# Fitting an antibody to a charged surface of KhpA

This site on the RNA-binding protein KhpA poses a chemical problem: it is rich in arginine and other polar residues, with little hydrophobic surface to bury. A binder must compensate for the water it displaces from these groups.

Target: MTDQDRPDNMQQLVTEIAKALVDDPAAVVVEAQEDDESTVLRLRVAPSDVGKVIGKQGRTARSMRTILSAVSMKHHHRYTLDIIEEDRPGAE

Starting antibody Fv: VH: QVQLVQSGAEVKKPGASVKVSCKAFGYIFTRDPIHWVRQAPGQGLEWVGWINPKSGKTNYAQKFQGRVTMTRDTSISTAYMELSRLRSDDTAVYYCAREDFETKNLGIWGQGTMVTVSS VL: DIQMTQSPSSVSASVGDRVTIACRASESIDDDLNWYQQRPGKAPQLLIYAADLLESGVPSRFSGSGSGTDFTLTINSLQPEDFATYYCQQYKSLPLTFGGGTKLEIK

Predicted structure:
């Protein structure tokens, strides 16, 4: 087992992807909520950047979830992504 | 699990009003808009309008302006659609549906509420 | 309002067939198109969103294509459970509008 296979490696991966997508990388926070068989990665970004991590029709978020699904299969540990937003932009 | 559960079937006379409820389970009710879509017997799907559950803001199809009111009660995670001055051509199944905030699709639908308007 | 025109209005096919359903928008909707399946007596179920993205849990025999005004839903190797009515729906602008539906019947 290497450091690359640990849950904190996936936390760092999502962090770096989000920082690359947003205008305010300093506001990017990823928290891992772990139990025996799964980890939920909770991504928070500046409100103006939420659209950049979700992408048009959720395409960017879907791509990140596809990567996490592939890693989950490799490591026999479920990783899921939850993009945290207190107010939802664009619904109105 | 995530689901929308609607109130039961209604039989109404022309000129009356009907209020259909849609209770949300398994997700944060205020996060996602609720759309209302109807389907007359043997016919296609027709959008009636939507409500933002957080703000209460609405948008209605022009055909229903002045006759429809959409509301919600966030304390019980329930959306409502009220249609007034009913006519026989308002006979339809009325669905509520949740718009996913990431994808904008309507992935979760209520079971539908049959509203029958007859003399 | 953006009008959505589906064709054909019905199609009769056998298990194992490949079926293609067309949907045309009266103006460009980019890729803001959903496809739904509706079985008799049931609510619509989302199959495809963003014109070509398969919803979770939907079999890979379903696929969508197109952008702008012309869109296609394809079902490869038709199964007994696929006999239903199919609707396209644009979400480029309000009011949301649906195609008239395509009823897929067993031959």
């Amino acid at each position: 087992m290497t450091d690359q296979d640990r849950p904190d490696n996936m936390q760092q991966l999502v962090t770096e992807i989000a920082k690359a997508l947003v205008d305010d990388p300093a506001a990017v926070v990823v928290e891992a909520q772990e139990d025996d068989e799964s980890t939920v990665l909770r991504l928070r970004v500046a409100p103006s950047d939420v659209g950049k991590v979700i992408g048009k029709q959720g395409r960017t978020a879907r791509s990140m979830r596809t990567i996490l699904s592939a890693v989950s299969m490799k490591h026999h540990h479920r990783y899921t992504l939850d993009i945290i937003e207190e107010d939802r932009p664009g619904a109105e | 699990q995530v689901q929308l559960v609607q109130s039961g079937a209604e039989v109404k006379k022309p000129g009356a009003s009907v209020k259909v409820s849609c209770k949300a389970f398994g997700y944060i009710f205020t996060r996602d808009p609720i759309h209302w879509v109807r389907q007359a017997p043997g016919q296609g799907l027709e959008w009636v309008g939507w409500i933002n559950p957080k703000s209460g803001k609405t948008n209605y199809a022009q055909k229903f302006q002045g006759r429809v009111t959409m509301t919600r009660d966030t304390s019980i995670s329930t959306a409502y659609m009220e249609l007034s001055r009913l006519r026989s051509d308002d006979t339809a199944v009325y669905y509520c549906a949740r718009e996913d905030f990431e994808t904008k699709n309507l992935g979760i639908w209520g079971q539908g509420t049959m509203v029958t308007v007859s003399s | 309002d953006i009008q959505m025109t589906q064709s054909p209005s019905s199609v009769s096919a056998s298990v194992g067939d490949r079926v293609t359903i067309a949907c045309r928008a009266s103006e460009s909707i980019d890729d803001d198109l959903n496809w739904y399946q509706q079985r008799p007596g049931k609510a619509p179920q989302l199959l495809i969103y963003a014109a070509d993205l398969l919803e979770s849990g939907v079999p890979s025999r379903f696929s969508g294509s197109g952008s702008g005004t012309d869109f296609t839903l394809t079902i490869n190797s038709l199964q007994p459970e696929d006999f239903a009515t199919y609707y396209c729906q644009q979400y480029k602008s309000l009011p949301l509008t649906f195609g008239g539906g395509t009823k897929l019947e067993i031959k």

HC and LC mark the binder's heavy and light chains, each numbered sequentially; residues without a chain label belong to KhpA. Every structure and outcome here is computed, not measured. Each candidate is compared with the parent, the best design so far, and its edits carry forward only if it improves on that parent.

## HC E102S + LC L53F

In the model, does this pair tighten or loosen the complex?

Prediction: It loosens it. In the parent, HC E102 forms a salt bridge with R65, touches I54 and shares a backbone hydrogen bond with G58, while LC L53 lies against R59 and R62. The candidate has no reliable pose. Serine's missing charge or phenylalanine's bulk could be responsible.

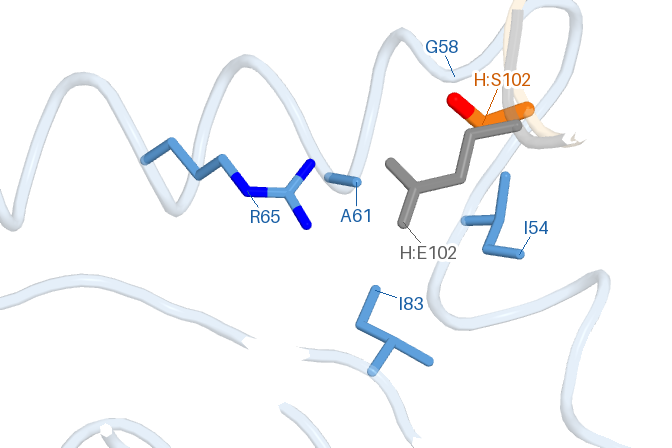
HC E102S overlaid on the parent's pose near I54, G58 and R65, with the old side chain gray, the new orange and target residues blue. The close-ups each come from a single predicted structure, whose polar contacts are dashed; a bond that most other predictions lack is treated as absent in the text.

## HC D32N + HC F101Y

What is the binding outcome of these edits?

Prediction: No meaningful shift. HC Y101 keeps phenylalanine's contact with I54 and adds packing and a backbone hydrogen bond to R88. However, HC N32 loses aspartate's faint contact with R88, and positive HC K104 approaches that arginine, perhaps offsetting the gain.

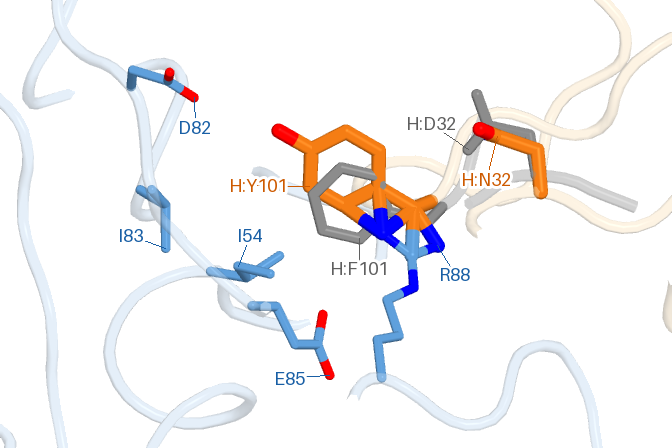
HC D32N + HC F101Y with I54, E85 and R88.

## HC P33Y + HC F101Y + LC D52E

Could these edits weaken the interaction?

Prediction: Unlikely; it should stay similar. HC Y33 reaches E92, where proline had no steady partner, and HC Y101 hydrogen-bonds to the I83 backbone. LC E52 preserves the salt bridge to R59, and LC D30 gains one to K56. The contacts do not explain why no benefit follows.

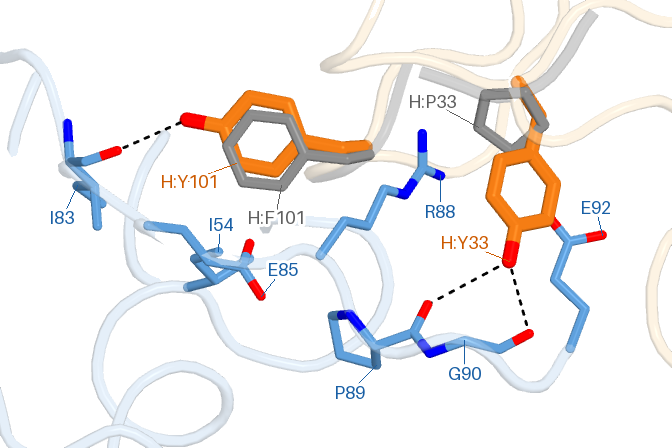
HC P33Y + HC F101Y with I54, I83 and E92.

## HC N52R + LC D32N

Is there any binding benefit from this pair?

Prediction: None; it is a liability. HC N52 has no steady contact in the parent, whereas LC D32 hydrogen-bonds to Q57. The candidate cannot be placed with confidence. Both edits make the binder more positive, which may suit this basic site poorly.

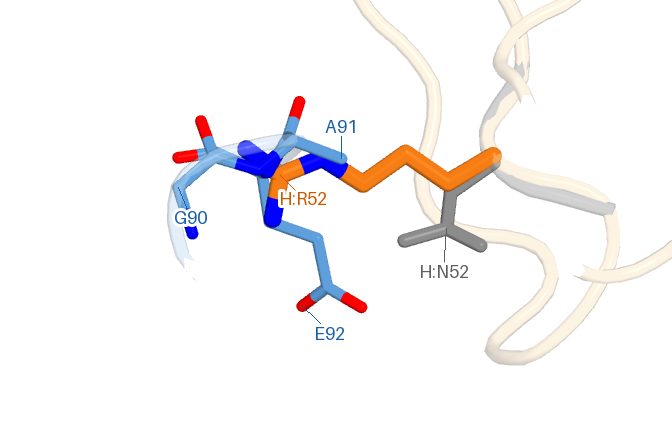
HC N52R overlaid on the parent's pose near G90, A91 and E92.

## HC P33Y + HC E99R + HC F101Y

Does this combination tighten or loosen the modelled complex?

Prediction: Neither; it holds about as well. HC positions 33 and 99 lack steady target contacts before and after. HC Y101 stays against I54 and adds a hydrogen bond to the I83 backbone, which may only replace one made with water.

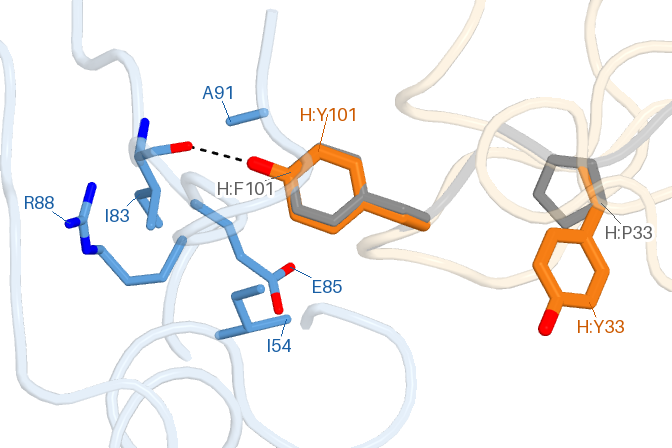
HC P33Y + HC F101Y with I54, I83 and A91.

## HC D32N + HC P33Y + HC F101Y

What happens to binding with these edits?

Prediction: Little changes. HC Y101 again bonds to the I83 backbone, but HC Y33 only grazes R88, A91 and E92. HC N32 gives up a marginal contact with R88 as HC K104 draws near it, so small gains and losses may cancel.

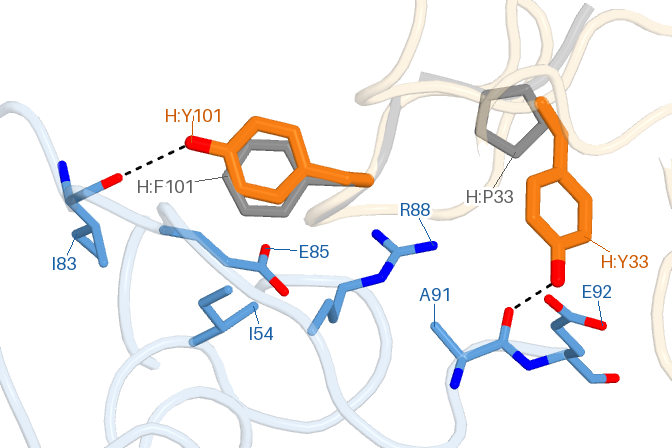
HC P33Y + HC F101Y with I83, R88, A91 and E92.

## HC P33Y + HC K57R

Could this pair weaken the interaction?

Prediction: Yes, it likely does. Neither original residue holds the target steadily, and the candidate yields no dependable pose, so contacts leave the loss unexplained. HC P33Y is tolerated in earlier combinations, which casts suspicion on HC K57R without isolating it.

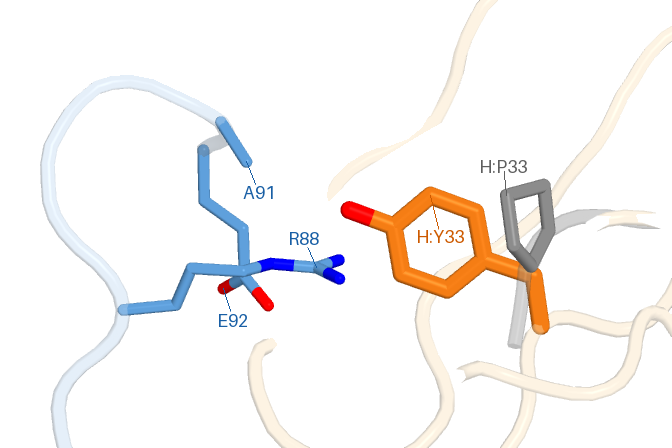
HC P33Y with R88, A91 and E92.

## HC F101E + LC A50T + LC L54Q

Does binding gain anything from these edits?

Prediction: No, it suffers. In the parent, HC F101 covers I54, LC A50 sits against Q57, and the backbones of LC A50 and LC L54 bond to R59 and R62 respectively. The new arrangement is uncertain. Glutamate is plausibly a poor partner for hydrophobic I54, and branched threonine may crowd Q57.

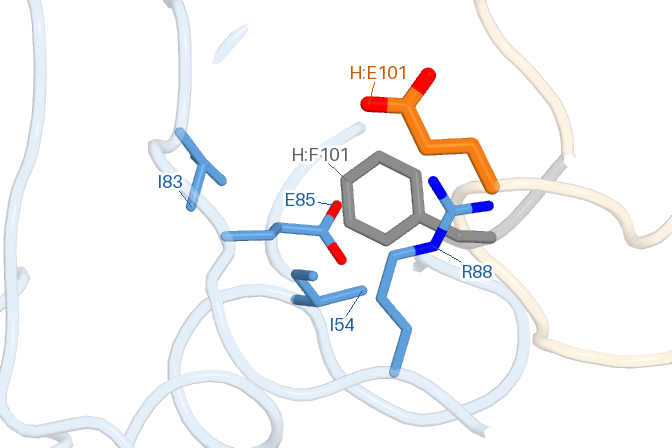
HC F101E with I54, I83, E85 and R88.

## HC P33I + LC L53T

Is the computed complex tighter or looser with this pair?

Prediction: Looser. HC P33 has no steady partner, but LC L53 rests against R59 and R62. Shorter, polar threonine may cover the arginines' hydrocarbon stems less well, though there is no trustworthy pose to confirm this, and removing proline could also alter its loop.

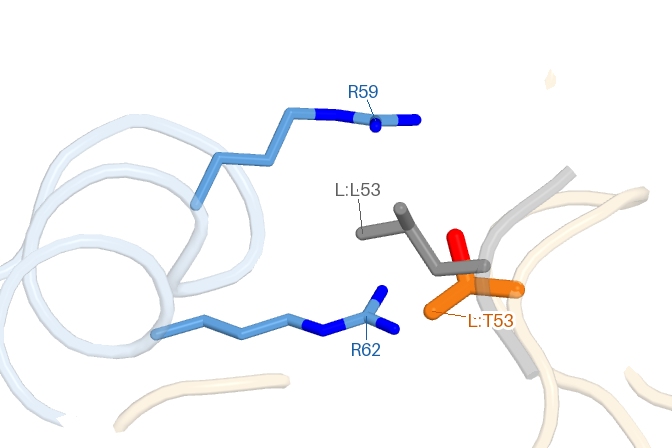
LC L53T with R59 and R62.

## HC K104Y + LC D31Y

What is the binding outcome here?

Prediction: A reduction. The parent's LC D31 forms salt bridges with K56 and R59 and hydrogen-bonds to Q57, while HC K104 makes no steady contact. The candidate's placement is unresolved, but tyrosine cannot replace those charge pairs, a plausible cause of the loss.

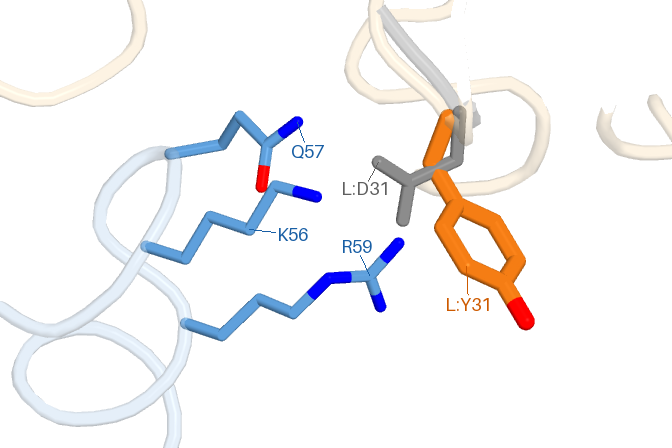
LC D31Y overlaid on the parent's pose near K56, Q57 and R59.

## HC F101Y + LC Y91K

Could these edits weaken the interaction?

Prediction: Unlikely; they should strengthen it greatly. HC Y101 retains I54, leans on R88 and hydrogen-bonds to E85. LC K91 replaces ring packing against Q57 with a hydrogen bond, and the LC D31 backbone gains another to Q57.

Earlier candidates carrying HC F101Y show no clear gain, so the lysine, or its pairing with this tyrosine, probably matters. Both new side chains can donate hydrogen bonds to oxygen atoms on the target. This candidate becomes the parent.

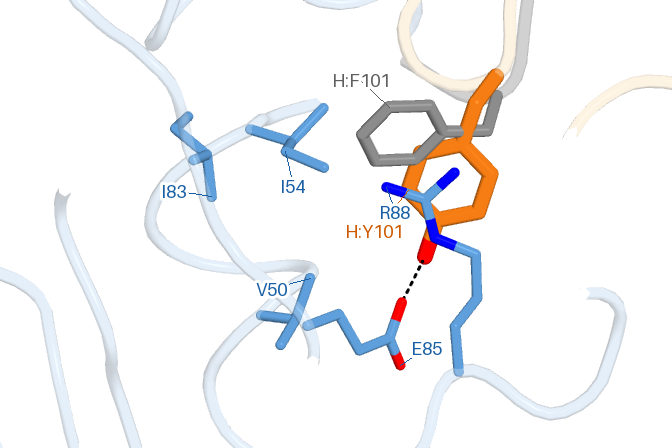
HC F101Y with I54, E85 and R88.

## HC D32N + HC P33Y

Is there any binding benefit from this pair?

Prediction: No benefit, no harm. HC Y33 gains packing against G90 and A91 and a hydrogen bond to the A91 backbone, while HC N32 loses a slight contact with R88. Extra contact from this tyrosine again brings no net advantage.

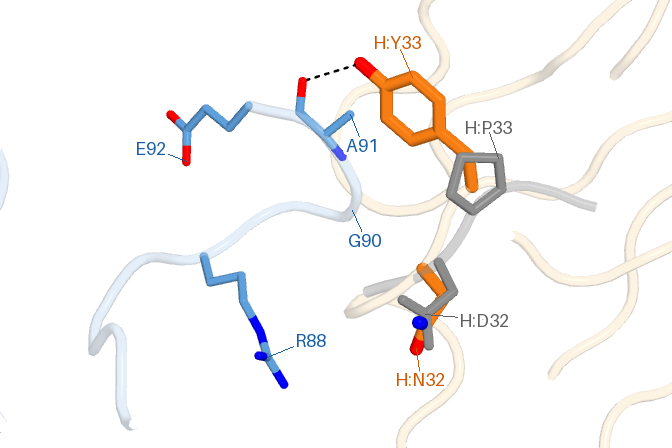
HC D32N + HC P33Y with R88, G90 and A91.

## HC K54S + LC K91N

In the model, do these edits tighten or loosen the complex?

Prediction: They loosen it sharply. HC S54 loses lysine's packing against G90 and A91, and LC N91 only brushes Q57, where lysine made a hydrogen bond. Asparagine may be too short, although either edit could contribute.

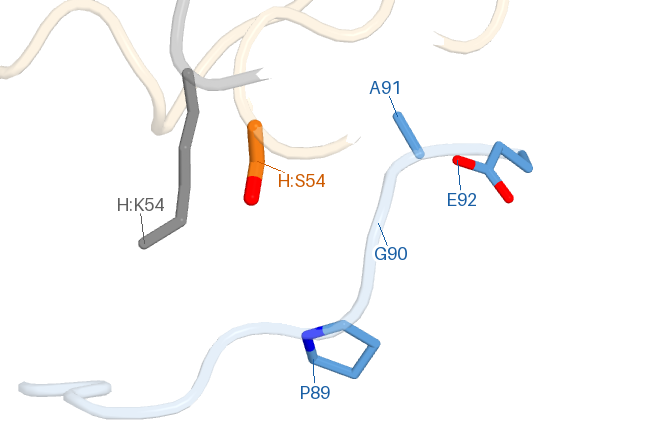
HC K54S with P89, G90, A91 and E92.

## LC D31Y + LC D32Y + LC A50Q

How does binding respond to this combination?

Prediction: With a large reduction. In the parent, both aspartates hydrogen-bond to Q57, LC D31 pairs with R59, and LC A50 contacts both target residues. No convincing pose emerges after the edits. Larger, neutral side chains probably crowd Q57 while removing attraction to R59.

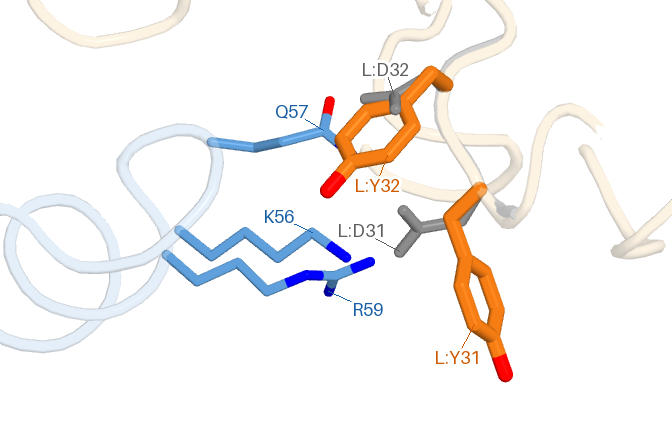
LC D31Y + LC D32Y overlaid on the parent's pose near K56, Q57 and R59.

## HC E99R + LC D52E + LC L94E

Could this combination weaken the interaction?

Prediction: Unlikely; it should strengthen it. Where glutamate had no steady partner, HC R99 hydrogen-bonds to the backbones of A91 and E92, and HC N52 now rests against A91. LC E52 keeps the R59 salt bridge, and LC position 94 still lacks a steady contact.

Arginine's reach and hydrogen-bond donors may suit the target's acidic end. Yet it finds no steady partner in an earlier combination, and no edit is isolated here. All three carry forward into the new parent.

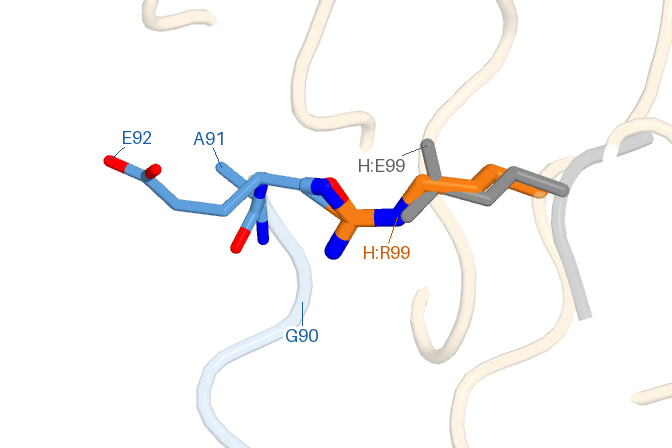
HC E99R with G90, A91 and E92.

## HC T103S + LC A50L + LC L54N

Does binding gain anything from these edits?

Prediction: No, they are a serious liability. HC T103 and LC A50 both lie against Q57 in the parent, and the LC L54 backbone bonds to R62. The candidate's pose is unreliable. Leucine may overfill alanine's space, and serine lacks threonine's methyl group, but their effects cannot be separated from that of LC L54N.

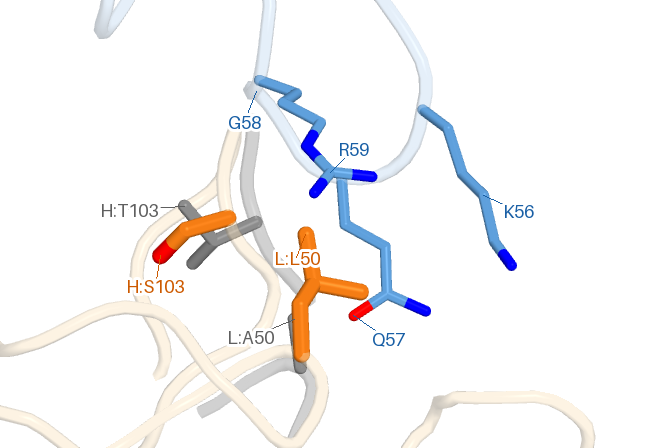
HC T103S + LC A50L overlaid on the parent's pose near Q57, G58 and R59.

## What does KhpA want from a binder?

The best design carries HC E99R + HC F101Y + LC D52E + LC Y91K + LC L94E. It is predicted to bind far better than the start, with moderate confidence in the modelled interface.

Final design: VH: QVQLVQSGAEVKKPGASVKVSCKAFGYIFTRDPIHWVRQAPGQGLEWVGWINPKSGKTNYAQKFQGRVTMTRDTSISTAYMELSRLRSDDTAVYYCARRDYETKNLGIWGQGTMVTVSS VL: DIQMTQSPSSVSASVGDRVTIACRASESIDDDLNWYQQRPGKAPQLLIYAAELLESGVPSRFSGSGSGTDFTLTINSLQPEDFATYYCQQKKSEPLTFGGGTKLEIK

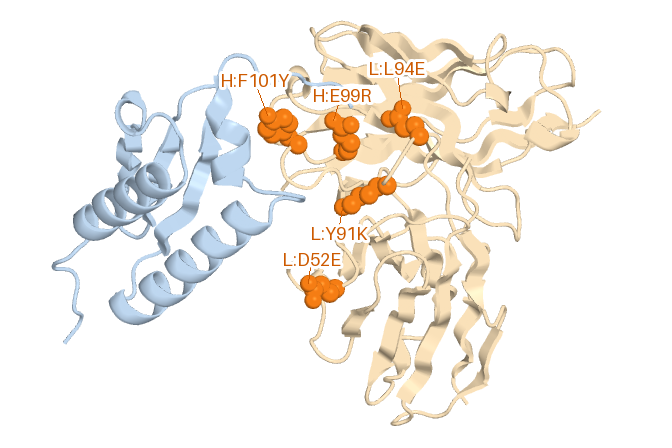
The final complex, with KhpA pale blue, the binder pale orange and side chains that differ from the start as orange spheres.

The predictions favor surrounding Q57 with hydrogen-bonding partners (LC D31, LC D32 and LC K91) and compact packing residues (LC A50 and HC T103). They also favor acids facing arginines: LC D31 and LC E52 at R59, and HC E102 at R65. LC L53 supplies nonpolar contact along R59 and R62. HC Y101 offers a ring to I54 and a hydroxyl to E85, while the long HC R99 reaches the target's terminal backbone.

They argue against removing the acids that face Q57, R59 and R65, enlarging LC A50, shortening LC K91 or replacing LC L53, and they show no gain from tyrosine at HC position 33. Because every candidate combines edits, these preferences for individual positions remain inferences.